Researcher: The target is a bacterial MmcQ/YjbR family DNA-binding protein, possibly one domain of it: MPTSKQILNKLRRICLSYPDAEESETWGKPHFRVKNKIFCGFGEEEDGTPVIGFKLSMAHQKKVIARSGFWKAPYVGKHGWVSMDASKIKDWKKVEAFVDESFRLIAPKRTLAKLED

The starting binder is a 126-residue nanobody: QVQLVESGGGLVQPGGSLRLSCAASGSISSDTARGWYRQAPGKQRELVAHIDSDGDADYADSVKGRFTISRDNAKNTVYLQMNSLKPEDTAVYYCNEALPEDLWGVAFGGLPRGSWGQGTQVTVSS

Backbone model:
Amino acid sequence: MPTSKQILNKLRRICLSYPDAEESETWGKPHFRVKNKIFCGFGEEEDGTPVIGFKLSMAHQKKVIARSGFWKAPYVGKHGWVSMDASKIKDWKKVEAFVDESFRLIAPKRTLAKLED
Amino acid sequence: QVQLVESGGGLVQPGGSLRLSCAASGSISSDTARGWYRQAPGKQRELVAHIDSDGDADYADSVKGRFTISRDNAKNTVYLQMNSLKPEDTAVYYCNEALPEDLWGVAFGGLPRGSWGQGTQVTVSS
């Protein structure tokens, strides 16, 4: 099983590749922000289980949270947020796709224009 | 650029009630979440309750059924009705206004970035 540090480092490479993306720590928990809005988060359950958070469209959220290891995020789930058990990720391409969708849902139009370049 | 002012704290006996108020002024967005957090001596600040712009509320397990959060958008004020108070409810209570996205991390003991009040003391003691 990869460590939380290894998982976080992979997530950093993905998230920080986006225009205007910044990593921040609020109360010791890493977050990835675009123009001050979180588009991807990293946390740990009480038992140490690493968790990745991202926003999907409502229709896509519904499909994804039906899968094992995914659930509707507390507090913000009505806005399309999903939490994912990151301890058993086998295919990081799927995580890249989730982060990409989250970024595109949250980033302002001017930032998104930088992706089309 | 939101300024938040808490009021309504005080000393109360176990089993008693208090109502906290959080008035907001300045550049207030209608899309933000408002919340109450508390910090007991020697402990970390923790969620008590939050309410979104639609009026949907969530509560910490330790206060469910005893506390009620409500929102008066006309007055830009959020309330926390605290009933059946216990000594373990003793803390400084802070109100917060934040972007909804910031709340994802709250499930893991994080705190939203947003704007914070200066706090109001609640003491439950016989």

Where do they meet?

Modeller: The nanobody's CDR3 covers a patch of target strands and loops. Its W104 lies against target G41, F42, V51, I52, G53, V76 and W81, with its F108 nearby. Three CDR2 aspartates form salt bridges with target K78, and several binder side chains surround target Y75. Numbering is sequential along each chain and follows no antibody scheme. All structures here are computed, so every effect on binding is a prediction rather than a measurement.

Researcher: The first step is P100I, in CDR3. For binding, is it an upgrade or a downgrade?

Modeller: A predicted upgrade, and it becomes the working design. The proline only grazes target V76 and H79, whereas isoleucine rests against H79, plausibly giving a better nonpolar fit. Binder D31 and E101 also gain contacts with target K37, though binder D52 stops packing against target K78.

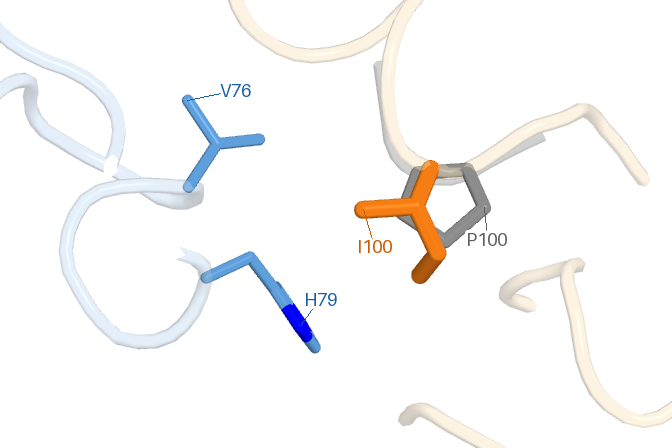
P100I near target V76 and H79, with the old side chain gray, the new one orange and target residues blue. The close-ups each come from a single predicted structure, whose polar contacts are dashed; some don't hold up in repeat predictions, and the text doesn't count them.

Researcher: Is L111I, also in CDR3, harmful or helpful?

Modeller: Neither, the predictions suggest, so the working design keeps leucine. Both isomers merely brush target T26 and W27, so moving the branch point probably has little contact to alter.

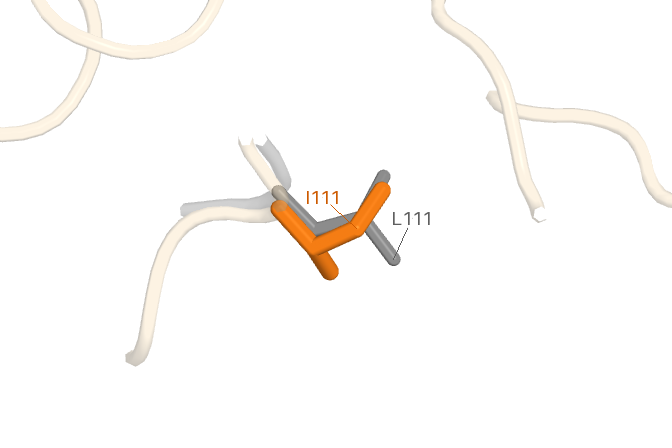
L111I, with no target residue close enough to be drawn.

Researcher: Do the CDR3 changes F108S and L111E together favour binding or disfavour it?

Modeller: They disfavour it in the model, and both are dropped. Phenylalanine covers target G43, E44 and V51, while serine scarcely reaches target K29 and E44. The glutamate does settle against target W27, but binder V106 leaves target Y75. Losing the aromatic ring is a plausible cause, although the two changes cannot be separated.

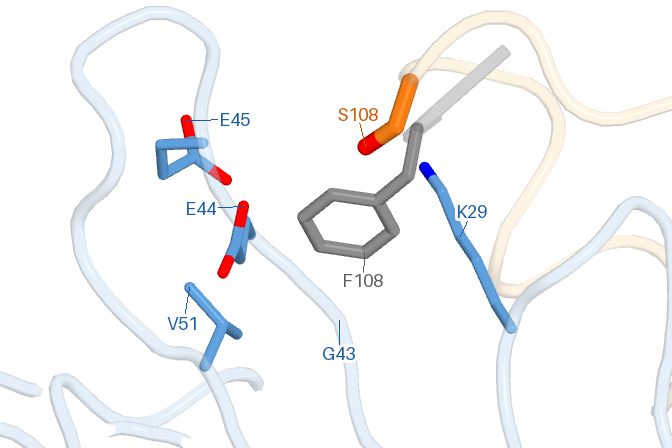
F108S with target K29, G43, E44, E45 and V51.

Researcher: Is it correct to say that I100W outperforms the working design?

Modeller: No, it is predicted to underperform, and isoleucine stays. Tryptophan reaches target V76 and W81 as well as H79, but neighbouring binder E101 loses its packing against target K37 and I38. The large ring may win its contacts by displacing the loop beside it.

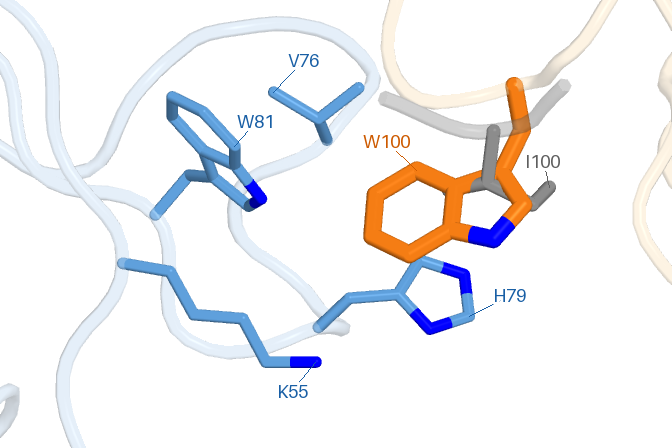
I100W with target K55, V76, H79 and W81.

Researcher: Is A107I with R113Y, both in CDR3, an upgrade or a downgrade?

Modeller: A large predicted downgrade, so neither is kept. Isoleucine touches target P74 and Y75, as alanine does. Tyrosine at 113 lies against target W27 and R33 and removes a close pairing of positive charges, but gives up the arginine's hydrogen bond to target N36. Binder D56 and E101 also lose packing against target K78 and K37, respectively. Those losses may outweigh the gains, but neither change can be blamed alone.

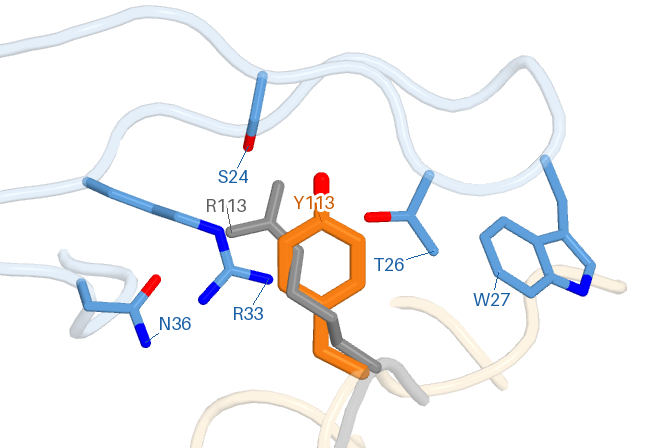
R113Y with target S24, T26, W27, R33 and N36.

Researcher: Over in CDR1, does S29F harm or help?

Modeller: Apparently neither for predicted binding, and serine remains. Neither side chain holds a lasting contact with the target. A backbone hydrogen bond appears between binder F108 and target K29, without evident benefit.

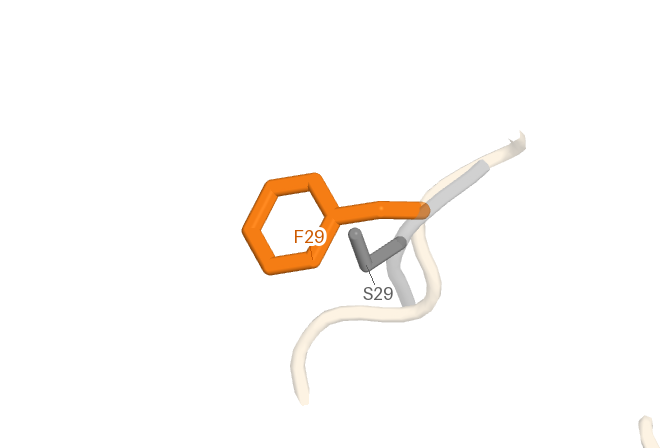
S29F, with no target residue near enough to be shown.

Researcher: Does G105R, in CDR3, favour binding or disfavour it?

Modeller: It disfavours modelled binding and is set aside. Glycine hardly meets target W27, while arginine hydrogen-bonds to target T26 and lies along H31 and I38. However, its charge comes close to target R33, and binder W104 loses contact with target F42 and V76 and its hydrogen bond to S83, gaining only A73. Repulsion and a disturbed tryptophan could both contribute.

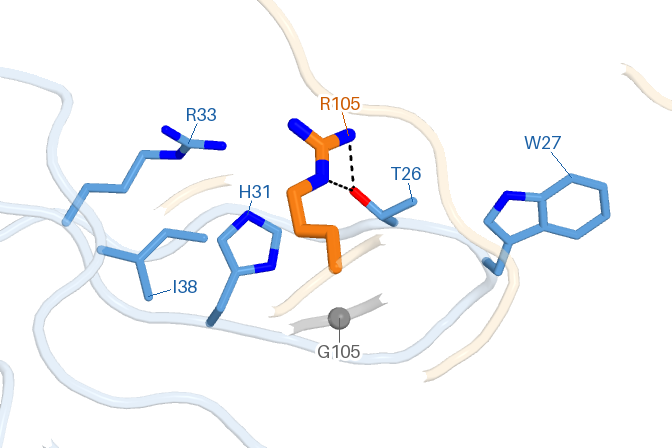
G105R with target T26, W27, H31, R33 and I38.

Researcher: Would it be fair to say that A107Y outperforms the working design?

Modeller: Yes, it is predicted to bind better, and it joins P100I in the working design. Tyrosine keeps alanine's contacts with target P74 and Y75 and adds a hydrogen bond to target E45. Binder F108 also reaches that glutamate, while binder V106 comes off target Y75. A ring with a polar tip seems to suit a spot where nonpolar surface borders an acid.

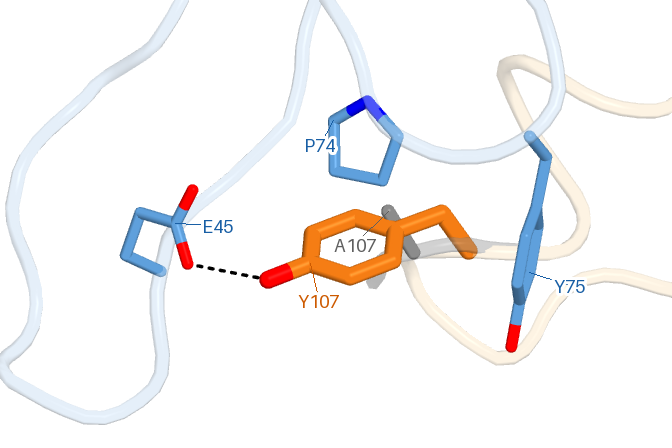
A107Y with target E45, P74 and Y75.

Researcher: Is L103Y, in CDR3, an upgrade or a downgrade?

Modeller: Neither; the prediction is a sideways move, so leucine stays. Leucine skims target Y75 and V76, and tyrosine sits more firmly against Y75. Meanwhile, binder Y107 loses its hydrogen bond to target E45, so the gain and loss may cancel.

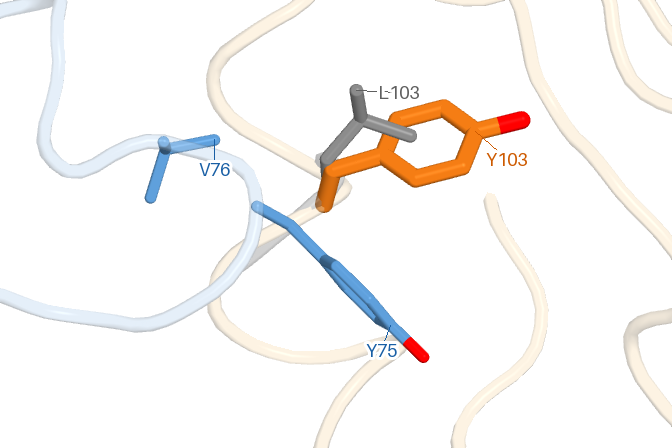
L103Y with target Y75 and V76.

Researcher: Is D56G, in CDR2, harmful or helpful?

Modeller: Neither, as modelled, and it is not carried forward. Aspartate leans on target K78, which glycine hardly reaches. Binder D52 and D54 still pair with that lysine, which may make a third acid dispensable.

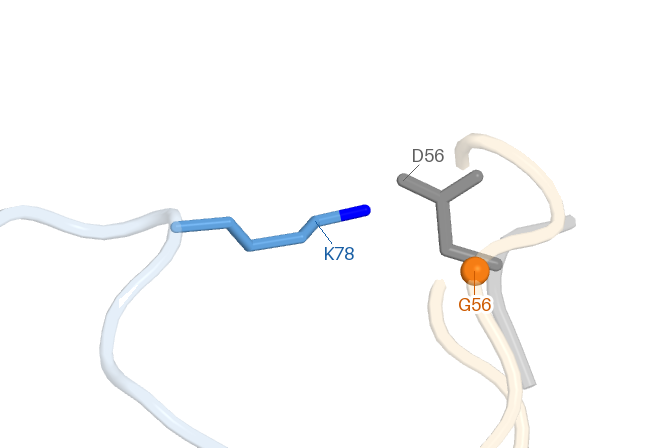
D56G with target K78.

Researcher: Back at position 103, does L103W favour binding or disfavour it?

Modeller: It strongly disfavours predicted binding, and leucine is retained. Like leucine, tryptophan makes only glancing contact with target Y75 and V76. Packing against target E45 shifts from binder F108 to Y107, but the contacts do not explain so large a drop.

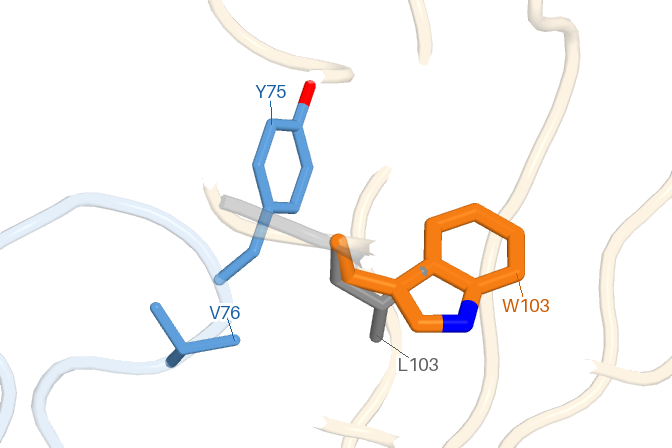
L103W with target Y75 and V76.

Researcher: Does the CDR3 pair G110I and P112Y outperform the working design?

Modeller: No, its computed binding is far worse, and both changes are discarded. Glycine only brushes target W27, and proline has no stable contact. Isoleucine now meets target T26 and K29, while tyrosine hydrogen-bonds to target H31 and presses against H31 and R33. Binder R113 loses its packing on that arginine. Glycine permits unusual backbone angles and proline restricts them, so replacing both may cost more in loop shape than the new contacts repay.

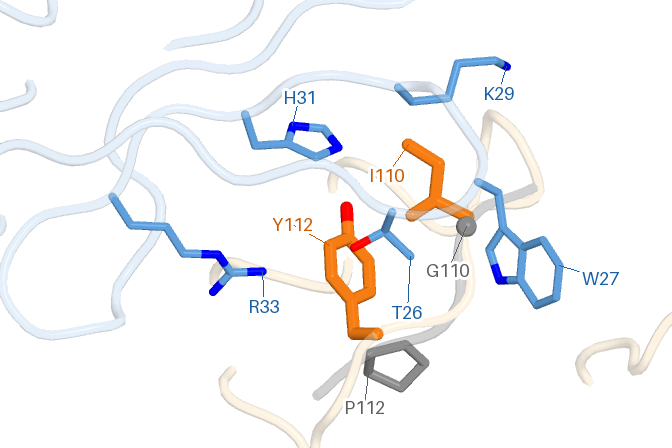
G110I and P112Y with target T26, W27, K29, H31 and R33.

Researcher: Is D52E in CDR2, combined with G105A in CDR3, an upgrade or a downgrade?

Modeller: An upgrade in the predictions, and both enter the working design. Glutamate, one carbon longer than aspartate, keeps the salt bridge to target K78 and adds packing and a hydrogen bond with target H79. Alanine rests its methyl against target H31, which glycine scarcely touches. Binder W104 trades target F42 for A73, and binder F108 leaves target E45. Both small extensions plausibly close gaps, but their separate contributions are unknown.

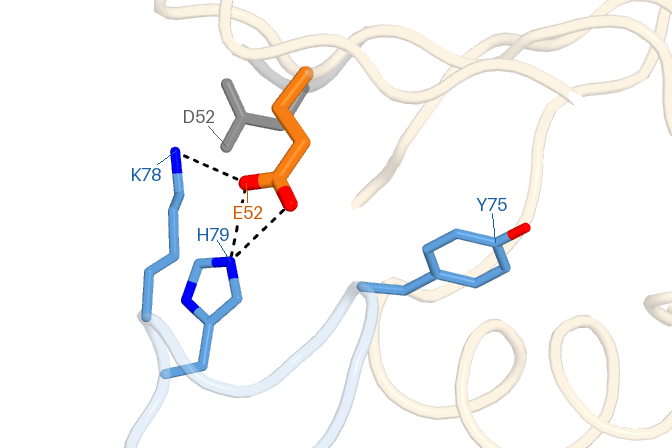
D52E with target Y75, K78 and H79.

Researcher: Are W104N and F108K, together in CDR3, harmful or helpful?

Modeller: Very harmful to predicted binding, so both aromatics stay. Tryptophan spans target G41, V51, I52, G53, A73, V76, W81 and S83, of which asparagine retains only W81. Lysine forms a salt bridge with target E45 but abandons phenylalanine's contacts with target G43, E44 and V51. The salt bridges from binder D54 to target K78 and binder R113 to target E22 also go. The new contacts probably cannot replace so much buried surface, though the loss cannot be divided between the changes.

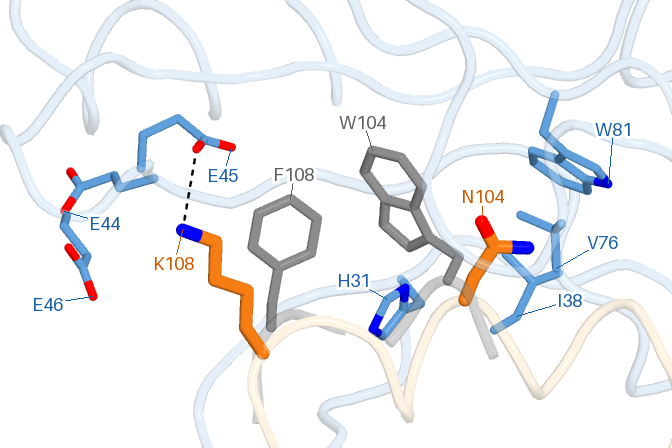
W104N and F108K with target H31, I38, E44, E45, E46, V76 and W81.

Researcher: Does G110F favour binding or disfavour it?

Modeller: Neither, it seems from the model, and glycine stays. Where glycine grazes target T26 and W27, phenylalanine lies against target K29 and H31, perhaps offset by framework Q44 of the binder losing target W27. So position 110 can accept bulk. The earlier drop with G110I and P112Y may instead reflect isoleucine's branching, the change at 112, or their combination.

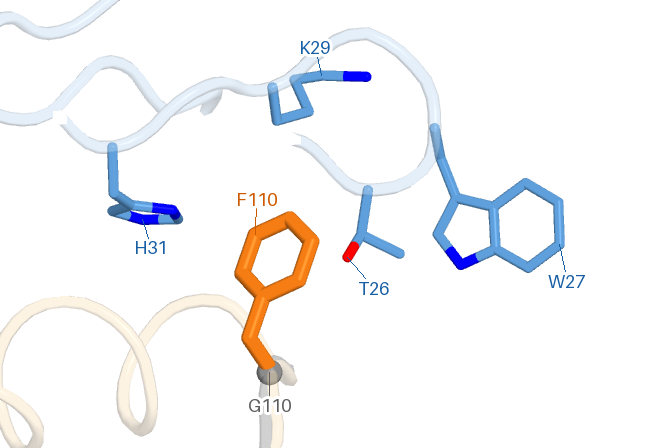
G110F with target T26, W27, K29 and H31.

Researcher: Which design comes out best overall?

Modeller: The one carrying D52E, P100I, G105A and A107Y. It is predicted to bind far better than the start, with a confidently modelled interface: QVQLVESGGGLVQPGGSLRLSCAASGSISSDTARGWYRQAPGKQRELVAHIESDGDADYADSVKGRFTISRDNAKNTVYLQMNSLKPEDTAVYYCNEALIEDLWAVYFGGLPRGSWGQGTQVTVSS

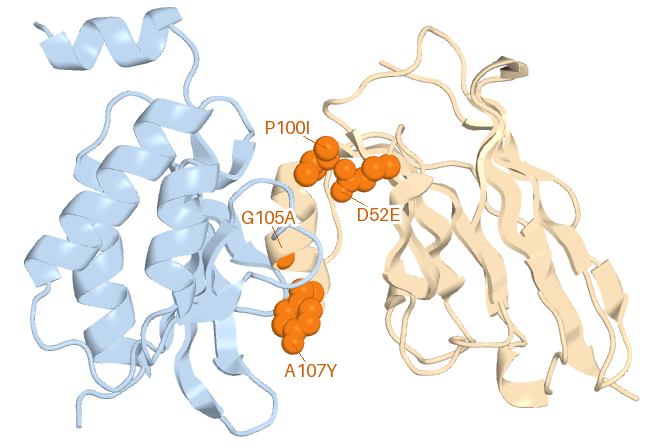
The final complex, with the target pale blue, the binder pale orange and the side chains that differ from the start as orange spheres.

Researcher: What does this target want from a binder?

Modeller: The predictions favour an aromatic core, with binder W104 and F108 covering the target strands around G41, G43, V51 and G53, although the evidence for both comes from paired changes. Beside that core, they favour isoleucine at 100 against target H79, and tyrosine at 107 spanning target P74, Y75 and E45. Glutamate at 52 and alanine at 105 are favoured as a pair.

Around the edge, the modelled interface keeps CDR2 acids at target K78, though binder D56 appears expendable. Binder L47, H50 and D58 surround target Y75, binder D102 pairs with target R33, and binder R113 reaches target E22 and N36.

The predictions argue against tryptophan at 100 or 103, arginine at 105, and polar replacements for the aromatic core. They also disfavour A107I with R113Y, and G110I with P112Y. Extra contacts alone are a poor guide here: the favoured side chains seem to reach nearby target surface while leaving most of the existing interface in place.